Editing a nanobody against bacterial ribosomal protein bS20

The target was bS20, a protein of the small subunit of the bacterial ribosome.

Target sequence: MANHKSAIKRNRQNEKKYERNKAYRTIVKNAIKNVTTEIEAANKDGATLAMKQAEKAISRVASKGVLHKVAASRKISGLAKKVHQLVSAG

Starting nanobody sequence: QVQLQESGGGLVQAGGSLRLSCAASGRTDDIFIMGWYRQAPGKERELVATIFLYGIPYYADSVRGRFTIARDNAKNTVYLQMNSLNPEDTAVYYCNALSVSDARRRSEDYWGQGTQVTVSS

Nothing was measured in the laboratory: all structures and outcomes here are computed predictions. Residues are numbered sequentially along each chain, without an antibody numbering scheme.

The starting nanobody sat against a helical face of the target. From CDR1, F32 lay on target M51, K52 and E55. From CDR2, F52 rested against target M51, E55, I76 and A80, while nearby backbone groups hydrogen-bonded to E55. CDR3 covered target D45, T48, L49 and V87, and its D102 formed a salt bridge with target K52. Each mutant was built on and compared with the template, meaning the best design so far.

1. Against the target, F52N with L53A made for a far worse predicted binder. In the template, CDR2 residue F52 had touched target M51, E55, I76 and A80, and the backbone of L53 had hydrogen-bonded to target E55. The mutant could not be placed reliably. A small amide probably suited that largely nonpolar patch less well than a phenyl ring, although the effects of the two edits could not be separated.

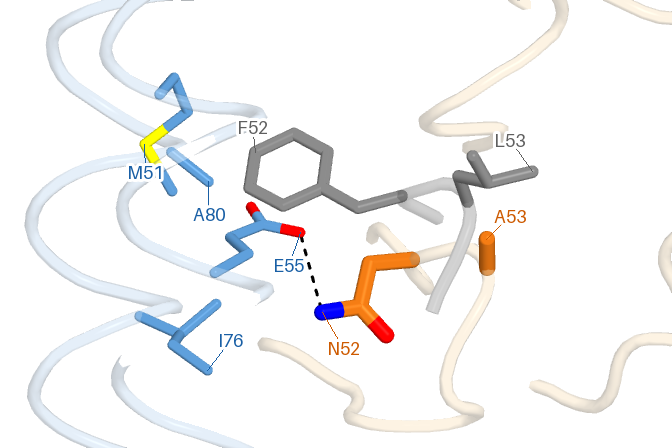
F52N and L53A near target M51, E55, I76 and A80, with old side chains in gray, new ones in orange and target residues in blue. In every panel, a dashed line is a polar contact in that particular model; the text follows the consensus of the predictions, so the two can differ.

2. Looking at R106G, the computed binding verdict was strongly unfavorable. This CDR3 arginine had only grazed target D45, so direct contacts did little to explain why the mutant had no dependable placement. Glycine may have loosened the loop, or the positive charge may have been useful near the acidic D45.

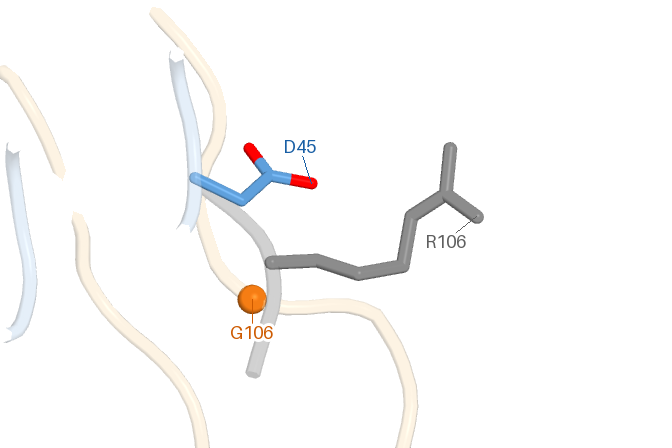
R106G near target D45, with the mutant laid onto the earlier design's pose.

3. As far as binding the target went, F32E was predicted to be highly detrimental. The CDR1 ring had lain across target M51, K52 and E55, and no clear binding mode emerged without it. Lysine and glutamate have hydrocarbon stems that, along with methionine, can support a ring. A carboxylate probably gave up that packing and may also have been repelled by target E55.

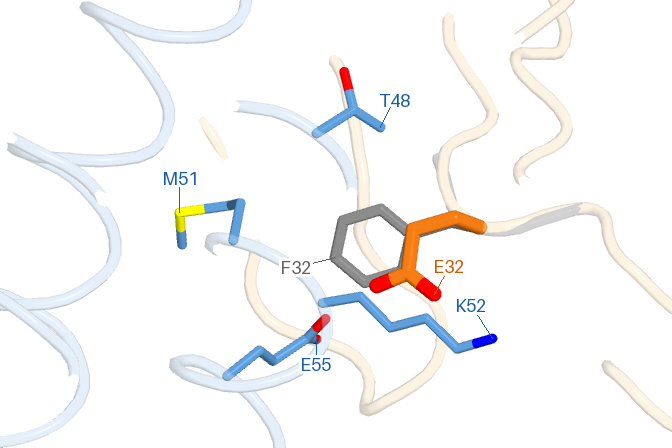
F32E with target T48, M51, K52 and E55.

4. Here is what S107G did to this binder: it sharply lowered the predicted affinity. In CDR3, S107 had hydrogen-bonded to target D45 through both backbone and side chain while leaning on target T48. The mutant's position on the target was uncertain. Glycine lacks the hydroxyl that pairs well with a carboxylate and also frees the backbone, and either change could have contributed.

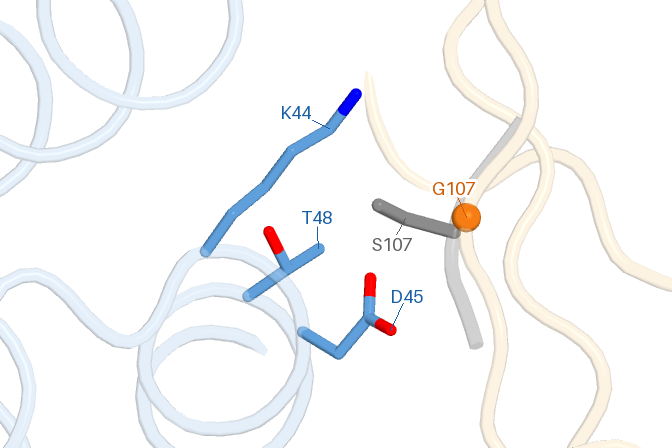
S107G near target K44, D45 and T48, with the mutant superimposed on the earlier design's pose.

5. Regarding the target, the F52E mutant was modelled as a worse binder than the template. The ring's contacts with target M51, E55, I76 and A80 gave way to an arrangement too uncertain to interpret. A negative charge was plausibly a poor match for a nonpolar patch bordered by a glutamate.

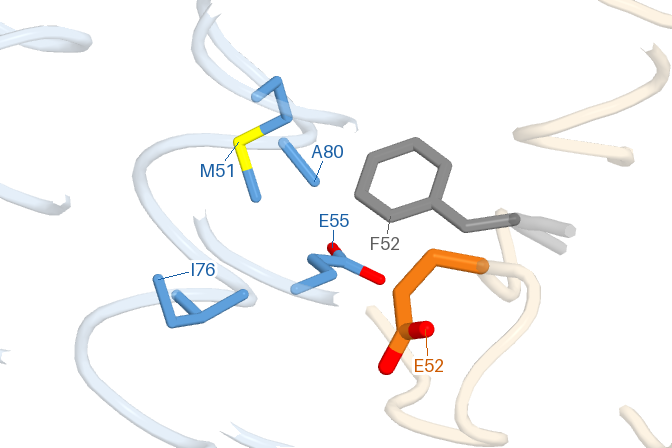
F52E with target M51, E55, I76 and A80.

6. When L98Y and R105Y were made together, predicted binding worsened greatly. Within CDR3, L98 had fitted against target T48 and V87, and R105 against target L49. The mutant found no convincing fit. Rigid tyrosine rings may have been hard to accommodate, but neither edit could be blamed individually. The starting design remained the template.

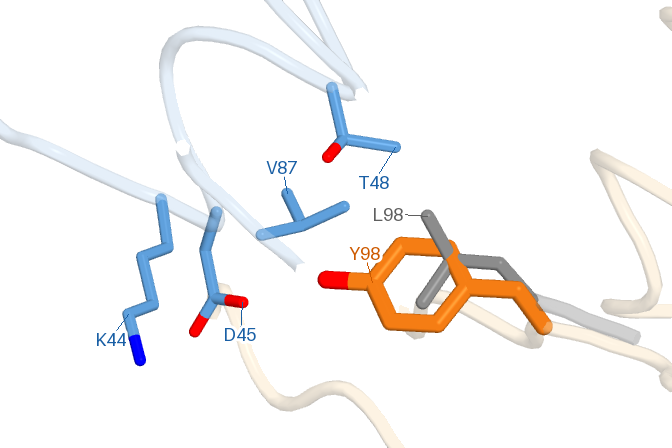
L98Y with target K44, D45, T48 and V87.

7. Against the target, D109H made for a far better predicted binder. The CDR3 aspartate had only brushed target K44 and V87. Histidine hydrogen-bonded to the backbone of target V87 and rested on target A89, while binder T50 stopped packing against target H84. An imidazole offers both a hydrogen-bonding group and a flat surface, which probably suited the place where the target's last helix gives way to its tail. This mutant became the template.

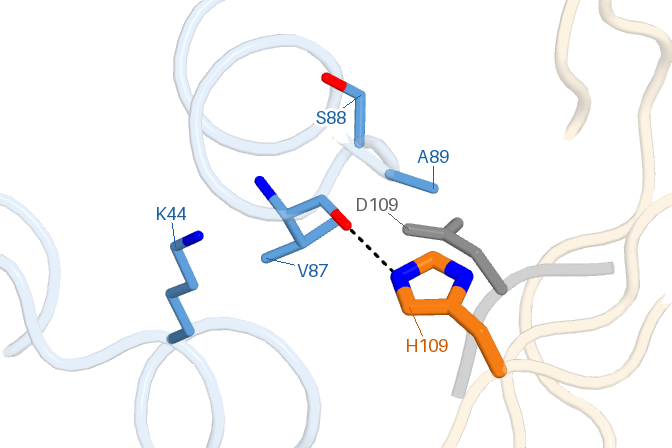
D109H with target K44, V87, S88 and A89.

8. Looking at F52L, the predicted binding verdict was unfavorable. In the new template, F52 had reached target M51, E55, A80, V83 and H84, whereas leucine kept only E55 and A80. Binder H109 also lost its hydrogen bond to target V87, and binder W111 left target A89. New contacts from binder F32, I33 and Y58 to target E55, H84 and K81, respectively, did not compensate. Hydrophobicity alone was apparently insufficient without the ring's reach.

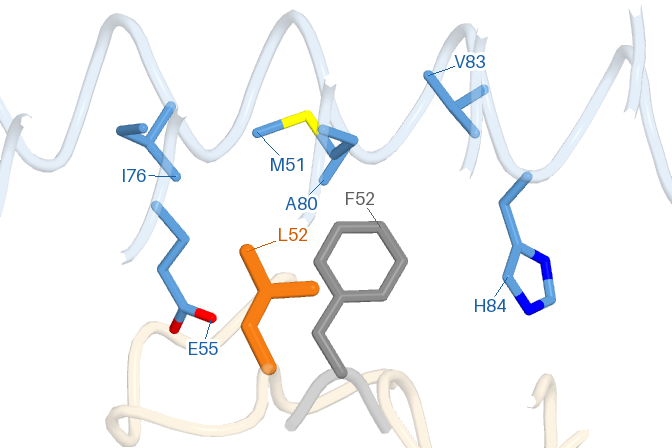
F52L with target M51, E55, I76, A80, V83 and H84.

9. As far as binding the target went, F52Q was computed to be very detrimental. Where phenylalanine had spanned the surface from target M51 to H84, glutamine left the nanobody without a trustworthy placement. Its flexible, polar side chain was probably a poor substitute for a flat, nonpolar one.

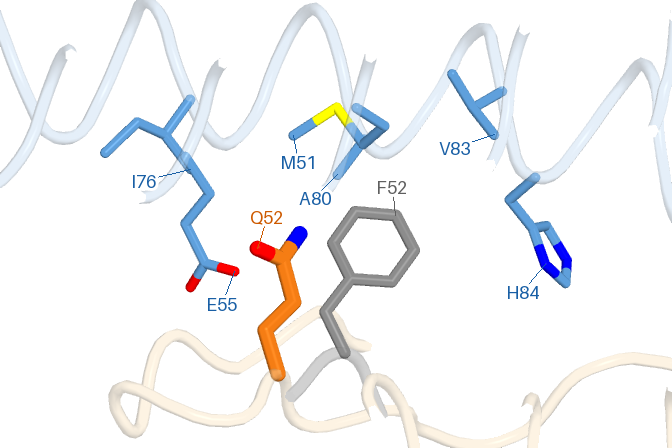
F52Q with target M51, E55, I76, A80, V83 and H84.

10. Here is what I51Q did to this binder: it greatly lowered the expected affinity. Old and new residues alike made only glancing contact with target H84. Nearby, however, binder Y54 lost target K56, and binder I56 lost its packing and backbone hydrogen bond with target E55, although binder F32 gained contact with E55. This isoleucine usually points into a nanobody's core, so a polar replacement may have disturbed the support for CDR2.

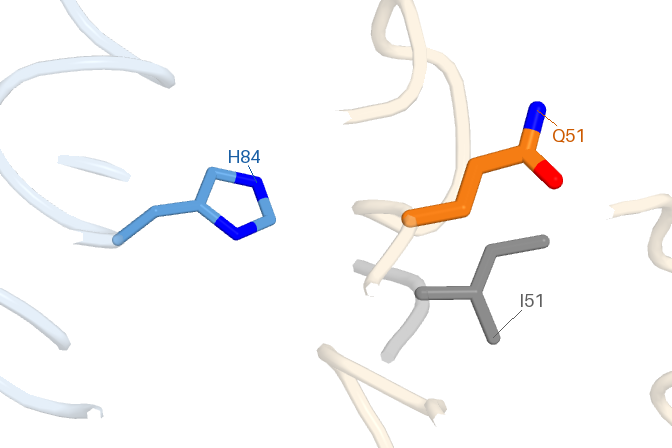
I51Q with target H84.

11. Regarding the target, the mutant carrying G55D and V100I was predicted to bind worse than the template. Binder I100 kept valine's contacts with target T48 and L49 and added a backbone hydrogen bond to target K52. Binder D55, however, lost glycine's backbone bond to target E55. Binder L53 and I56 lost theirs too, and S107 slipped off target T48. An aspartate may have reshaped the CDR2 turn or repelled E55, though neither edit was tested alone.

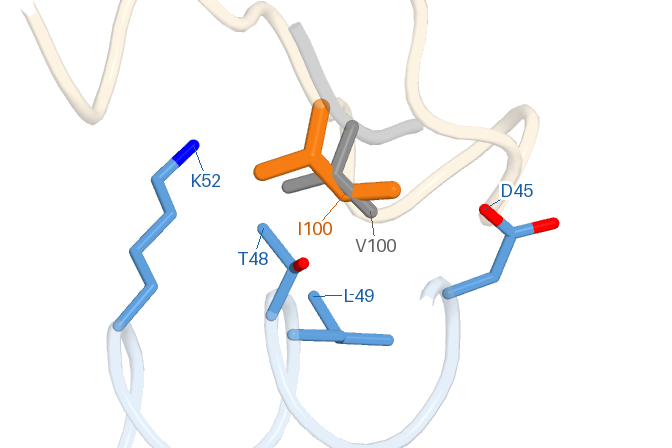
V100I with target D45, T48, L49 and K52.

12. With T50V, modelled binding worsened. The template's threonine had hydrogen-bonded to target H84, whereas valine merely rested against it. Binder F52 also lost contact with target E55, and binder L98 and S107 with target T48. Because valine has nearly the shape of threonine, the comparison suggested that the hydroxyl mattered.

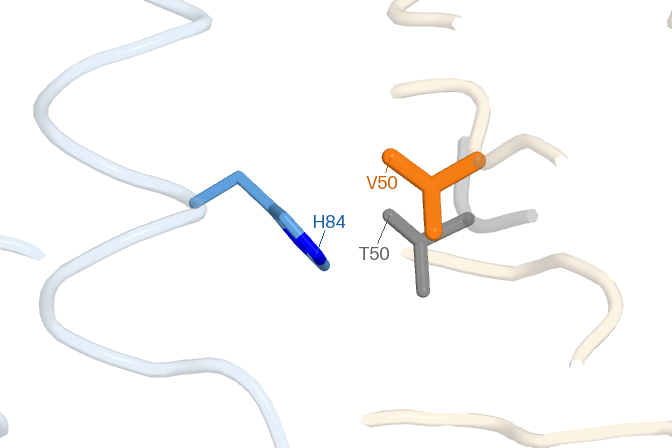
T50V with target H84.

13. Against the target, F52Y made for a far worse computed binder. Phenylalanine had nestled among target M51, E55, A80, V83 and H84, and adding just a hydroxyl left the complex poorly defined. The site may have lacked room or a hydrogen-bond partner for that group. Together with the other replacements, this pointed to a need for both the shape and the nonpolar character of phenylalanine.

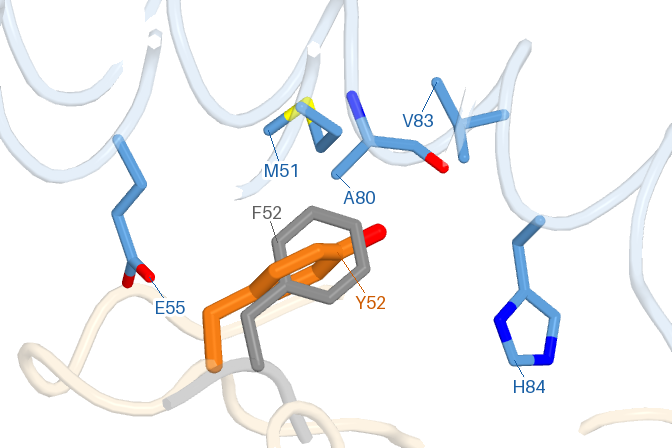
F52Y with target M51, E55, A80, V83 and H84.

14. Looking at L53T with V100N, the predicted binding verdict was heavily unfavorable. Binder L53 had made a backbone hydrogen bond to target E55, and V100 had sat against target T48 and L49. No reliable contacts could be assigned to the mutant. Polar asparagine may have suited target L49 poorly, or branched threonine may have strained CDR2, but the pairing left the cause open.

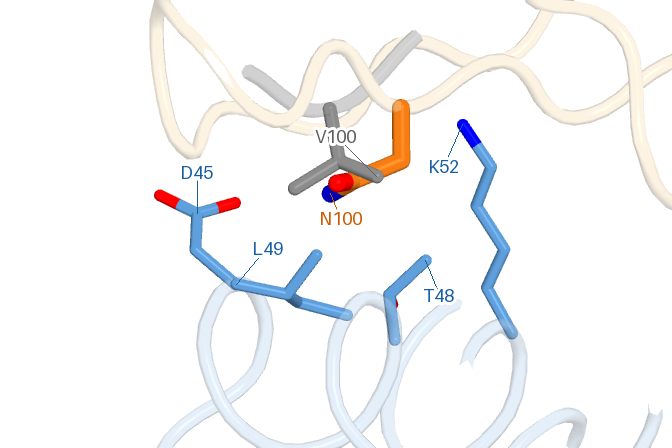
V100N with target D45, T48, L49 and K52.

15. As far as binding the target went, Y58F was predicted to be beneficial. The CDR2 tyrosine had lain against target K81 and H84 and hydrogen-bonded to Q85. Phenylalanine gave up that bond, kept the packing and extended it to target A80. The backbones of binder L53, Y54 and G55 released target E55, while those of binder D29 and D30 bonded to target K52, and binder F32 gained contact with E55. Removing the hydroxyl may have let the ring settle more closely. Y58F joined D109H in the template.

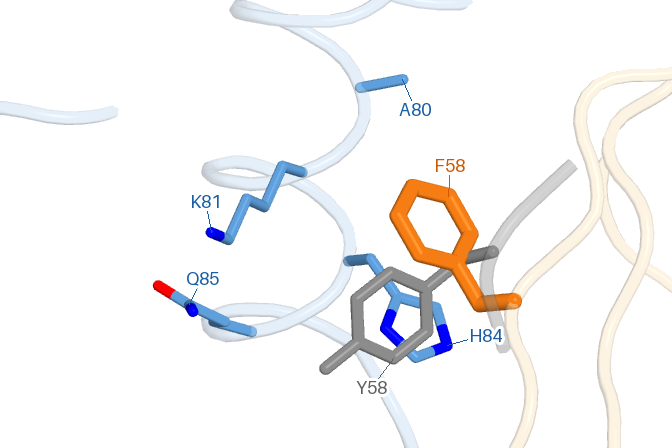
Y58F with target A80, K81, H84 and Q85.

16. Here is what L53S and Y54F did to this binder: together they raised the predicted affinity. Binder L53 had only skimmed target E55, and serine made no lasting contact. Binder Y54 had lain on target E55, K56 and S59, whereas F54 occupied the more hydrophobic patch of M51, E55, I76 and A80. Binder I56 gained target S77 and D102 formed a salt bridge with target K52, while the CDR1 contacts gained in the preceding mutant disappeared. Better burial of the ring was a plausible cause, but neither edit was isolated. Both were kept.

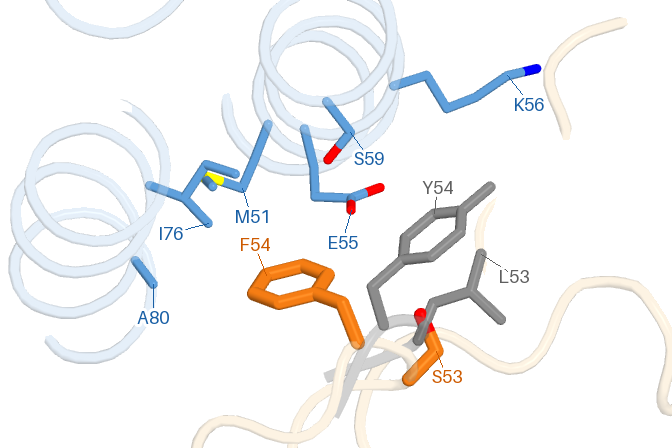
Y54F and L53S with target M51, E55, K56, S59, I76 and A80.

The best design overall carried L53S, Y54F, Y58F and D109H. It was predicted to bind far better than the starting nanobody, with a confidently modelled interface.

Final sequence: QVQLQESGGGLVQAGGSLRLSCAASGRTDDIFIMGWYRQAPGKERELVATIFSFGIPFYADSVRGRFTIARDNAKNTVYLQMNSLNPEDTAVYYCNALSVSDARRRSEHYWGQGTQVTVSS

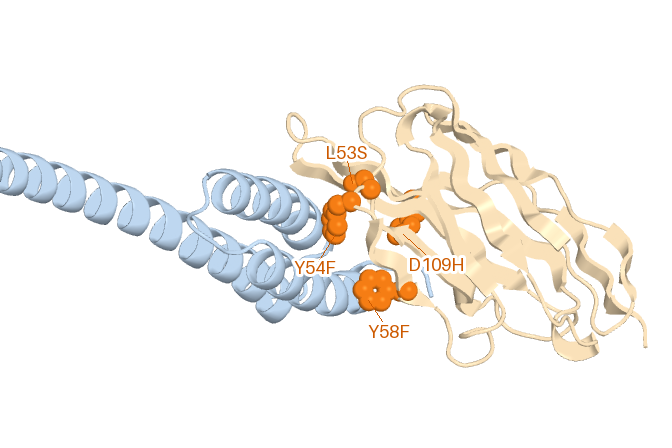
The whole final complex, with the target in pale blue, the binder in pale orange and the side chains that differ from the start as orange spheres.

For this target, the predictions favored nonpolar rings against the helical surface formed by M51, I76, A80 and H84. In the best design, binder F32, F52, F54 and F58 supplied them, with F54 tested only alongside S53. Binder L98 and V100 added aliphatic packing around target T48, L49 and V87. Polar groups were favored where they had a definite partner: binder T50 with target H84, S107 with target D45, and H109 with the backbone of target V87. Binder D102 also paired with target K52, though it was never varied.

The predictions argued against every tested replacement of binder F52, even leucine or tyrosine, and against an acid at position 32 or the loss of the hydroxyl at 50 or 107. They also favored keeping binder I51 and R106, which were costly to replace despite having almost no contact with the target.